User: What surface does this nanobody cover on holo-[acyl-carrier-protein] synthase?

Target: MIVGFGIDIMSTERIKKAIDRFGDRFIKRIYTSREIELVSRRKNQYEVYAAYWAVKEATMKALGTGNRMGVYFKDIEILHEKSGKPYLRLYNWSKKHADKLGVKNVAVSMSHLEDIVVGSVIFED

Starting nanobody: QLQLVESGGGLVQAGGSMRLSCAASRNIEDFIMGWHRQAPGKQRELVAKIVQELPKYADSVKGRFTISRDNTKNTVYLQMNSLKVEDTAVYYCAALDLFTGQEYWGQGTQVTVSS

This is the structural model for those sequences.
């Protein structure tokens, strides 16, 4: 059974403006070192940062963070299998809450068109 | 430690406007800032949040409410326009430290919208 679903969109230009204005301080607050390293190897870095942001926000929606300000962005980590297929690793409250919901499987998908990226997350028990 | 103090609440007629302020005890640049509200008999809900200059809004307030921040004054604002009776609630300022994940909450300010 699906126990959580989230979708979010992000503008590549809005992420670019934030990164250009706030630099490494902003990047290190939002993204893990592994995410940053992976993005550094990609041609369209801002697009990948925007996609990861959208997946992090989609994950927060799928968890249902209701009474909280949200979830610590770095506690939601996007990783890739050798095939390139994305998956999530959750930490701290995110991990504990996913376990409480009975999450056994996670589906992650990302896509983009022009300036807009979309991220989606399904939690299944 | 971060302390948050809301102000600007009160009584307003339906269709009116009101501006809430949230004064923070220190610099808020590295925080997600936001507003939640709790109406009588309901669960507390997110109204708006802002990460740097990137706002997000609850569907029920889109187009009517605007969140903004002034990092030089350590202050976050919620401009509320076209107020409805259902906007009546206690409004809480909240913060999430982007580095540590620690959450902070204000004591709340009452907003009452009369018909």
């Amino acid at each position: 059974m699906i126990v959580g679903f989230g979708i979010d969109i992000m503008s590549t230009e809005r992420i670019k403006k934030a990164i250009d204005r706030f630099g490494d301080r902003f990047i290190k607050r939002i993204y893990t070192s592994r995410e940053i390293e992976l993005v550094s190897r990609r041609k369209n870095q801002y697009e990948v940062y925007a996609a990861y942001w959208a997946v992090k926000e989609a994950t927060m929606k799928a968890l249902g963070t209701g009474n909280r300000m949200g979830v610590y962005f770095k506690d939601i980590e996007i990783l890739h299998e050798k095939s390139g297929k994305p998956y999530l690793r959750l930490y701290n409250w995110s991990k504990k809450h996913a376990d409480k919901l009975g999450v056994k499987n996670v589906a992650v998908s990302m896509s983009h068109l022009e300036d807009i990226v979309v991220g989606s997350v399904i939690f299944e028990d | 430690q971060l302390q948050l103090v809301e102000s600007g609440g009160g009584l307003v007629q339906a269709g009116g406007s009101m501006r809430l302020s949230c004064a923070a005890s220190r610099n808020i640049e590295d925080f997600i800032m936001g507003w939640h509200r709790q109406a009588p008999g309901k669960q507390r809900e997110l109204v708006a949040k802002i990460v740097q200059e990137l706002p997000k809004y609850a569907d029920s307030v889109k187009g009517r409410f605007t969140i903004s921040r002034d990092n030089t004054k350590n202050t976050v604002y919620l401009q509320m326009n076209s107020l409805k009776v259902e906007d009546t609630a206690v409004y809480y300022c909240a913060a999430l430290d982007l580095f540590t994940g620690q959450e902070y909450w204000g004591q709340g300010t009452q907003v009452t919208v009369s018909s």

Reply: It covers a helical face and a neighbouring loop. The target's helices mix arginines (R14, R21, R25, R29) with aromatic residues (F22, F26, W53, F73), while the loop runs from G66 to Y72. Numbering is sequential along each chain, not by an antibody scheme. Every structure and binding outcome here is computed, not measured.

Each variant is compared with the template, meaning the best design so far.

User: What does L96Q in CDR3 do?

Reply: The modelled interface holds about level, so the template stays. Glutamine rests against target M69 as leucine does and adds a hydrogen bond to the G70 backbone, while binder R44 loses its bond to the target's N67 backbone. Gain and loss may offset each other.

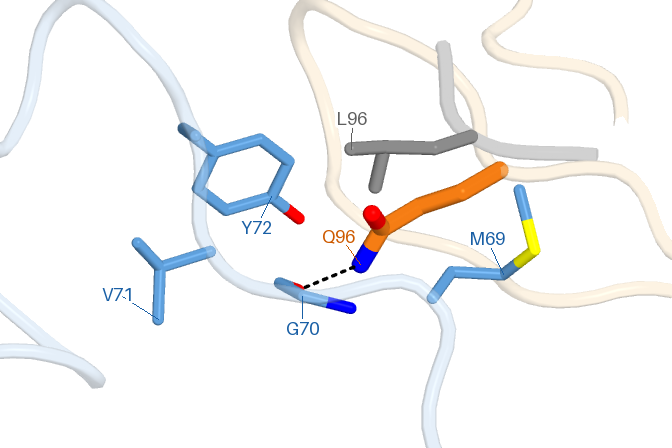
L96Q, with the old side chain gray, the new one orange and target M69, G70, V71 and Y72 blue. Here and below, any dashes link polar atoms that lie close in one sampled model; the discussion ignores those that don't recur across predictions.

User: And M33W in CDR1?

Reply: The predicted effect is negative. Methionine only grazes target M69, and with tryptophan the nanobody cannot be placed reliably. The large ring may not fit, but there are no contacts to confirm that.

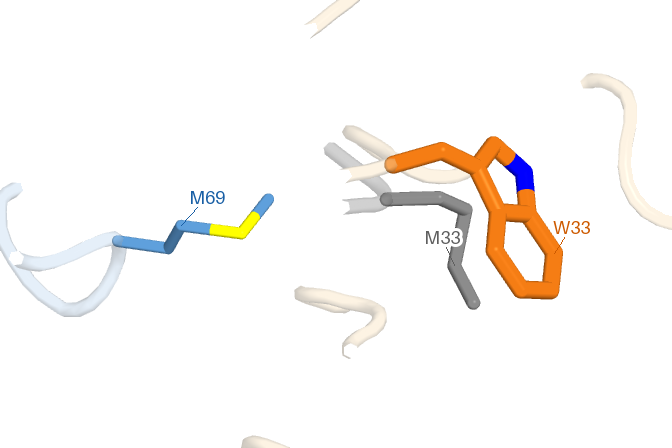
M33W beside target M69.

User: What about E53Q with L54W in CDR2?

Reply: The modelled interface deteriorates. In the template, E53 forms a salt bridge with target R21, and L54 lies against target R14 and W53. The variant has no dependable placement, so lost charge and added bulk both remain possible causes.

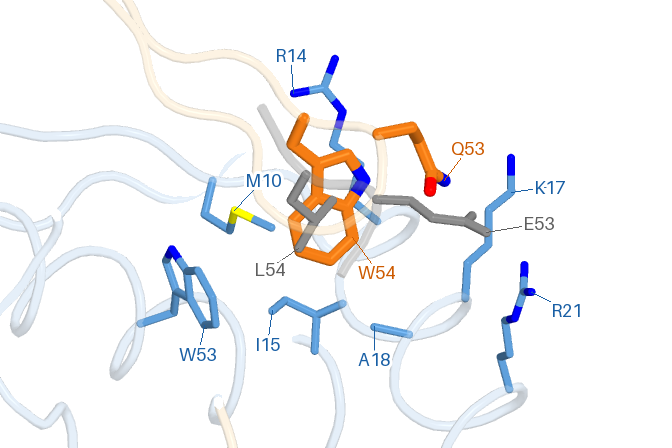
E53Q and L54W near target R14, A18, R21 and W53.

User: How does L54Q fare alongside A94V in CDR3?

Reply: Together they have a negative predicted effect. A polar amide replaces the leucine touching target R14 and W53, and a branched side chain replaces the alanine against target M69. How this variant would sit is uncertain, and neither swap can be blamed alone.

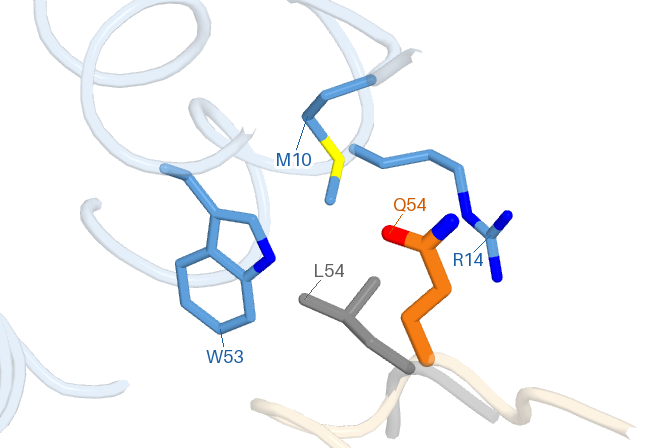
L54Q laid onto the earlier design's pose, near target M10, R14 and W53.

User: What happens with E103K in CDR3?

Reply: The modelled interface deteriorates sharply. The template's glutamate lies along target R68 and M69, pairing with the arginine's charge and hydrogen bonding to the methionine's backbone. No trustworthy pose emerges with lysine, whose positive charge plausibly repels R68.

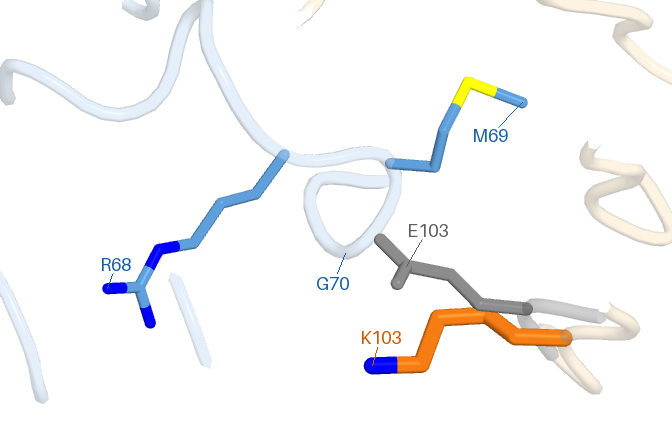
E103K beside target R68, M69 and G70.

User: And Q52F in CDR2?

Reply: The modelled interface improves greatly, and this variant becomes the template. Glutamine touches target F22 and F26; phenylalanine keeps those and reaches R25, R29 and I30. Its ring probably fills a hydrophobic patch formed by the nonpolar residues and the arginines' carbon chains. Binder E29, E53 and L54 also gain packing, although E103 loses its salt bridge to target R68.

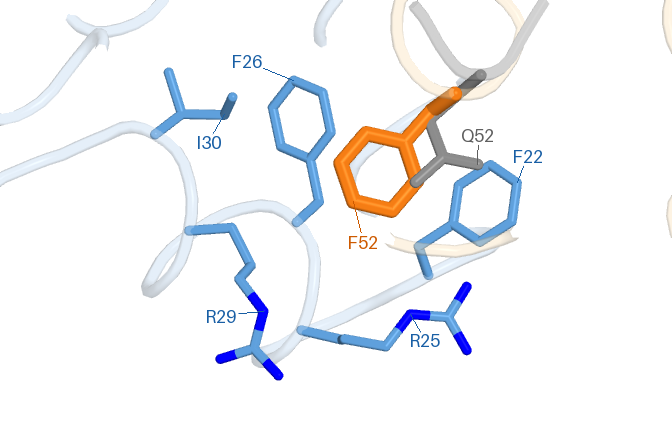
Q52F among target F22, R25, F26, R29 and I30.

User: What comes of L54Y combined with D97G in CDR3?

Reply: The predicted effect is strongly negative. Tyrosine keeps target R14 but trades F26 and W53 for I9, while glycine gives up the aspartate's faint touch on target Y72. The nanobody shifts, and its E29 and D30 lose their salt bridges to target R25. Either the larger ring or a more flexible CDR3 could be responsible.

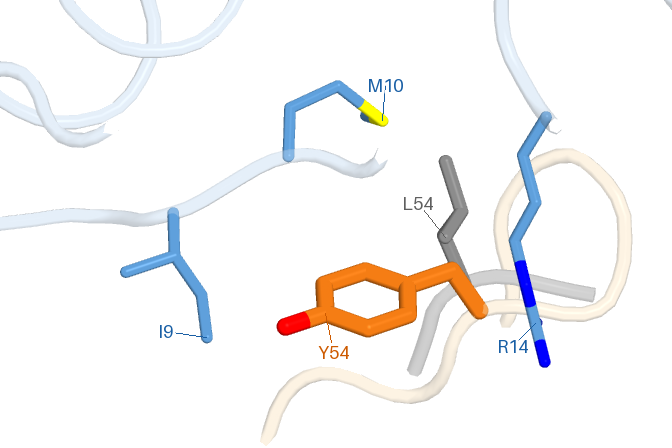
L54Y near target I9, M10 and R14, with the old binder laid onto the new pose.

User: How about I32V in CDR1?

Reply: This swap has a positive predicted effect and joins Q52F in the template. Isoleucine touches target M69 and F73, whereas the shorter valine keeps only M69. Binder E103 regains its salt bridge to target R68, so the smaller side chain may let the target loop settle more comfortably.

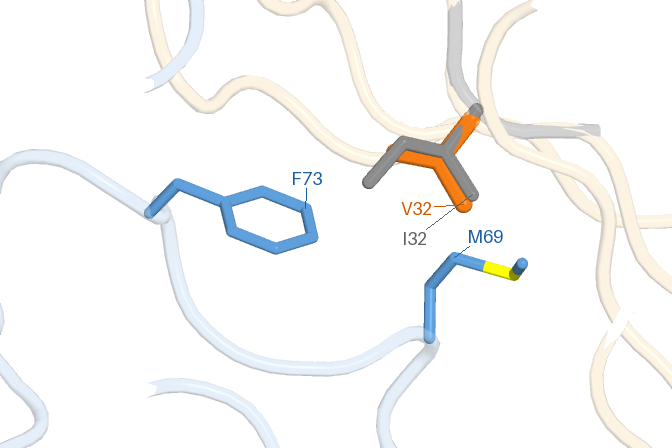
I32V with target M69 and F73.

User: What does L96Y do?

Reply: With tyrosine there, the modelled interface deteriorates. The side chain leaves target M69 for G70, V71 and Y72, hydrogen bonding to the Y72 backbone. Meanwhile binder L98 loses its own bond to Y72, and binder E29 and E103 lose packing. Since glutamine keeps M69 and is tolerated, staying against that methionine may matter more than being nonpolar.

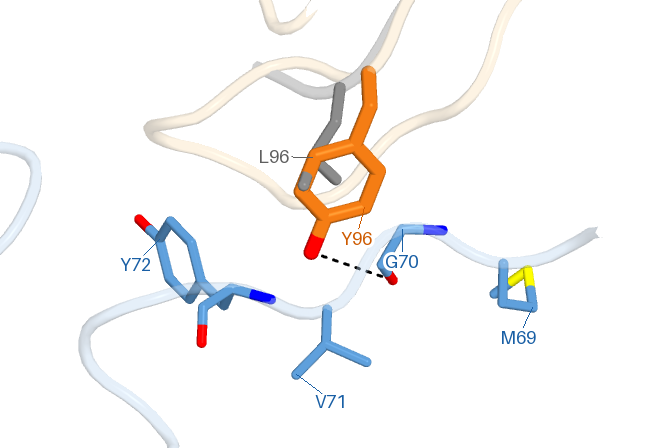
L96Y alongside target M69, G70, V71 and Y72.

User: And K56Y in CDR2?

Reply: Its predicted effect is negative. Lysine forms a salt bridge with target D8, while tyrosine leans on target K61 instead. That packing apparently does not make up for the lost charge pair.

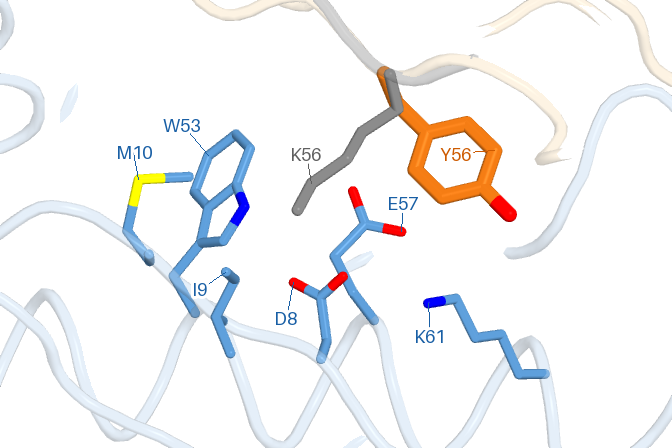
K56Y near target D8, E57 and K61.

User: What about E103Y?

Reply: The modelled interface deteriorates. Tyrosine still lies against target R68 and M69 and bonds to the M69 and G70 backbones, but it cannot form the salt bridge. Binder K49 gains contact with M69, yet framework H36 and R44 lose their hydrogen bonds to the target loop. As with lysine, the missing negative charge is a likely cause.

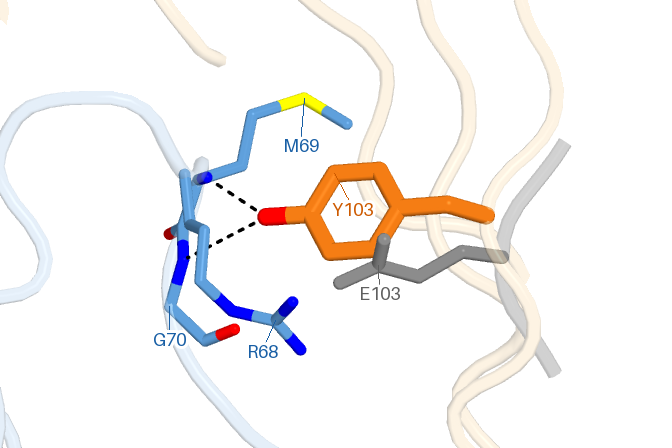
E103Y next to target R68, M69 and G70.

User: How does G34I in CDR1 turn out?

Reply: The predicted effect is negative. Glycine scarcely reaches target M69, and isoleucine presses against it. However, binder V32 loses M69, R44 loses its bond to target N67, and E103 stops packing on target R68. The added bulk seems to push the loop away from its other partners.

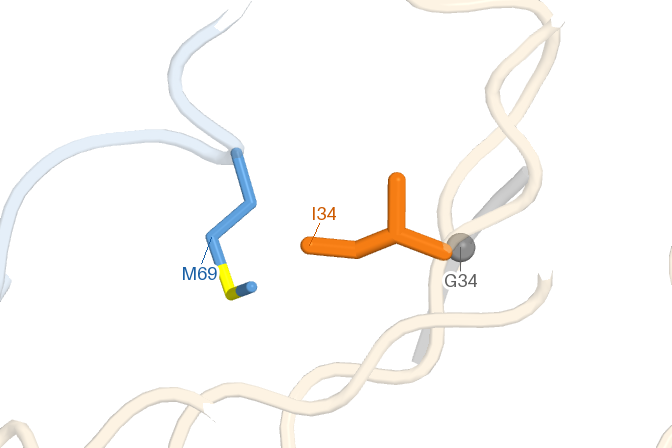
G34I beside target M69.

User: What does E103K do on the present template?

Reply: Here too the modelled interface deteriorates. Lysine merely brushes target G70, giving up the glutamate's salt bridge, packing and hydrogen bond at R68 and M69. Binder H36 and R44 also lose their bonds to the loop, consistent with an acid at 103 helping to hold it in place.

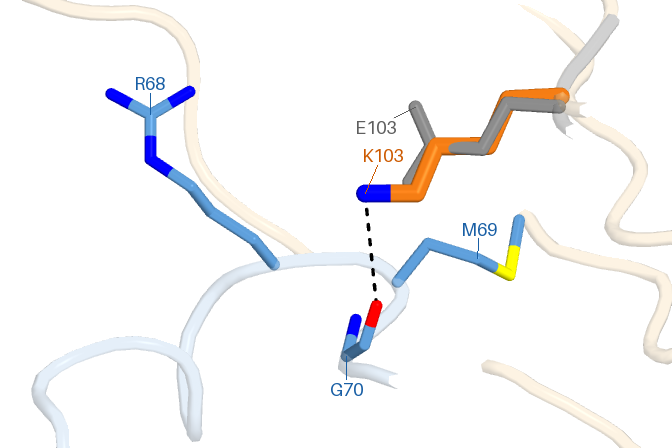
E103K with target R68, M69 and G70.

User: And E53D together with F99R in CDR3?

Reply: The modelled interface improves, and both swaps enter the template. Aspartate retains the glutamate's salt bridge to target R21 and its contact with F22. Arginine, like phenylalanine, rests on target R29 and bonds through its backbone to Y72. Elsewhere, binder K56 gains packing on target E57, while binder L98 loses its bond to Y72. These contacts do not clearly explain the gain, and neither swap can take sole credit.

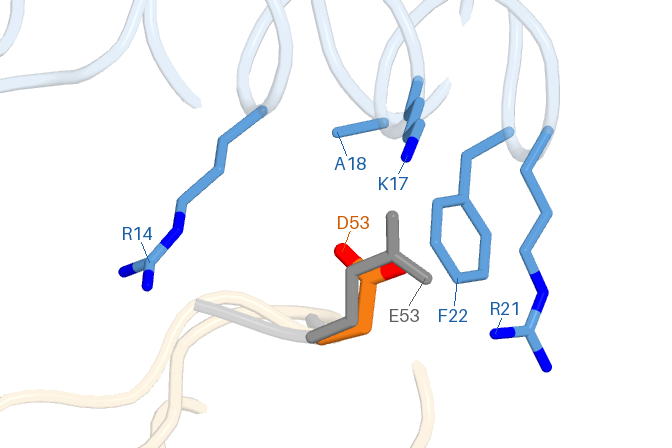
E53D near target A18, R21 and F22.

User: What happens with F52M?

Reply: That swap has a negative predicted effect. Methionine keeps target F22, R25, F26 and R29 but misses I30. A flexible chain probably fills this patch less fully than a flat aromatic ring.

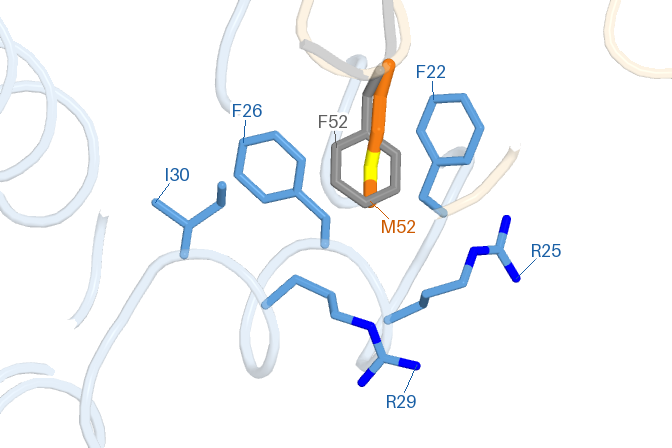
F52M among target F22, R25, F26, R29 and I30.

User: How about F52D with L54Q?

Reply: The modelled interface deteriorates severely. Aspartate keeps target F22 and forms a salt bridge with R29, but loses R25, F26 and I30. Glutamine hydrogen bonds to target R14 and touches A18, while leaving F26 and W53. The new polar contacts seem a poor exchange for hydrophobic packing, though each swap's share is unknown.

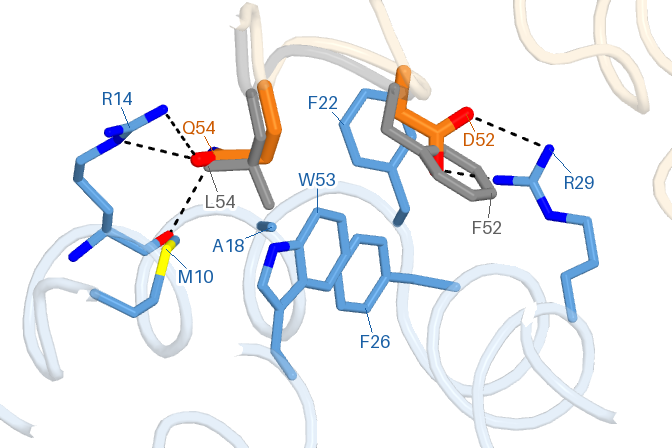
F52D and L54Q near target R14, A18, F22, F26, R29 and W53.

User: Which design comes out best overall?

Reply: The one carrying I32V, Q52F, E53D and F99R. Its interface is predicted with confidence and is greatly improved over the start.

Its sequence: QLQLVESGGGLVQAGGSMRLSCAASRNIEDFVMGWHRQAPGKQRELVAKIVFDLPKYADSVKGRFTISRDNTKNTVYLQMNSLKVEDTAVYYCAALDLRTGQEYWGQGTQVTVSS

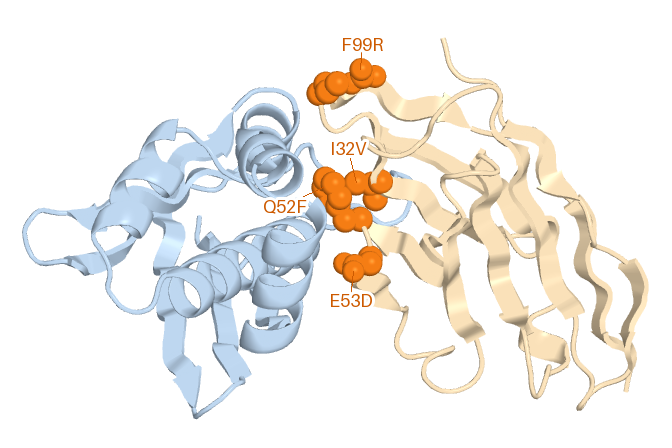
The whole final complex, with the target pale blue, the binder pale orange and side chains that differ from the start as orange spheres.

User: So what does this target want from a binder?

Reply: The predictions favor a hydrophobic centre bordered by complementary charges. Phenylalanine at binder position 52, facing target F22, F26 and I30, is the clearest preference, beating both glutamine and methionine. Leucine at 54 covers target R14, F26 and W53. Every variant replacing it fares worse, although each also carries another swap.

Around that centre, the favored design sets acids at 29, 30 and 53 against target R25, R29 and R21, and lysines at 49 and 56 against target E57 and D8. Aspartate at 53 and arginine at 99 are supported only as a pair.

At the target loop, the predictions favor glutamate at 103 opposite R68, and modest side chains around M69: valine at 32, glycine at 34, and leucine or glutamine at 96. Binder H36 and R44 hold the loop's backbone. The changes they disfavor are extra bulk at 33, 34 or 96, loss of the charge at 56, and a neutralized or reversed charge at 103.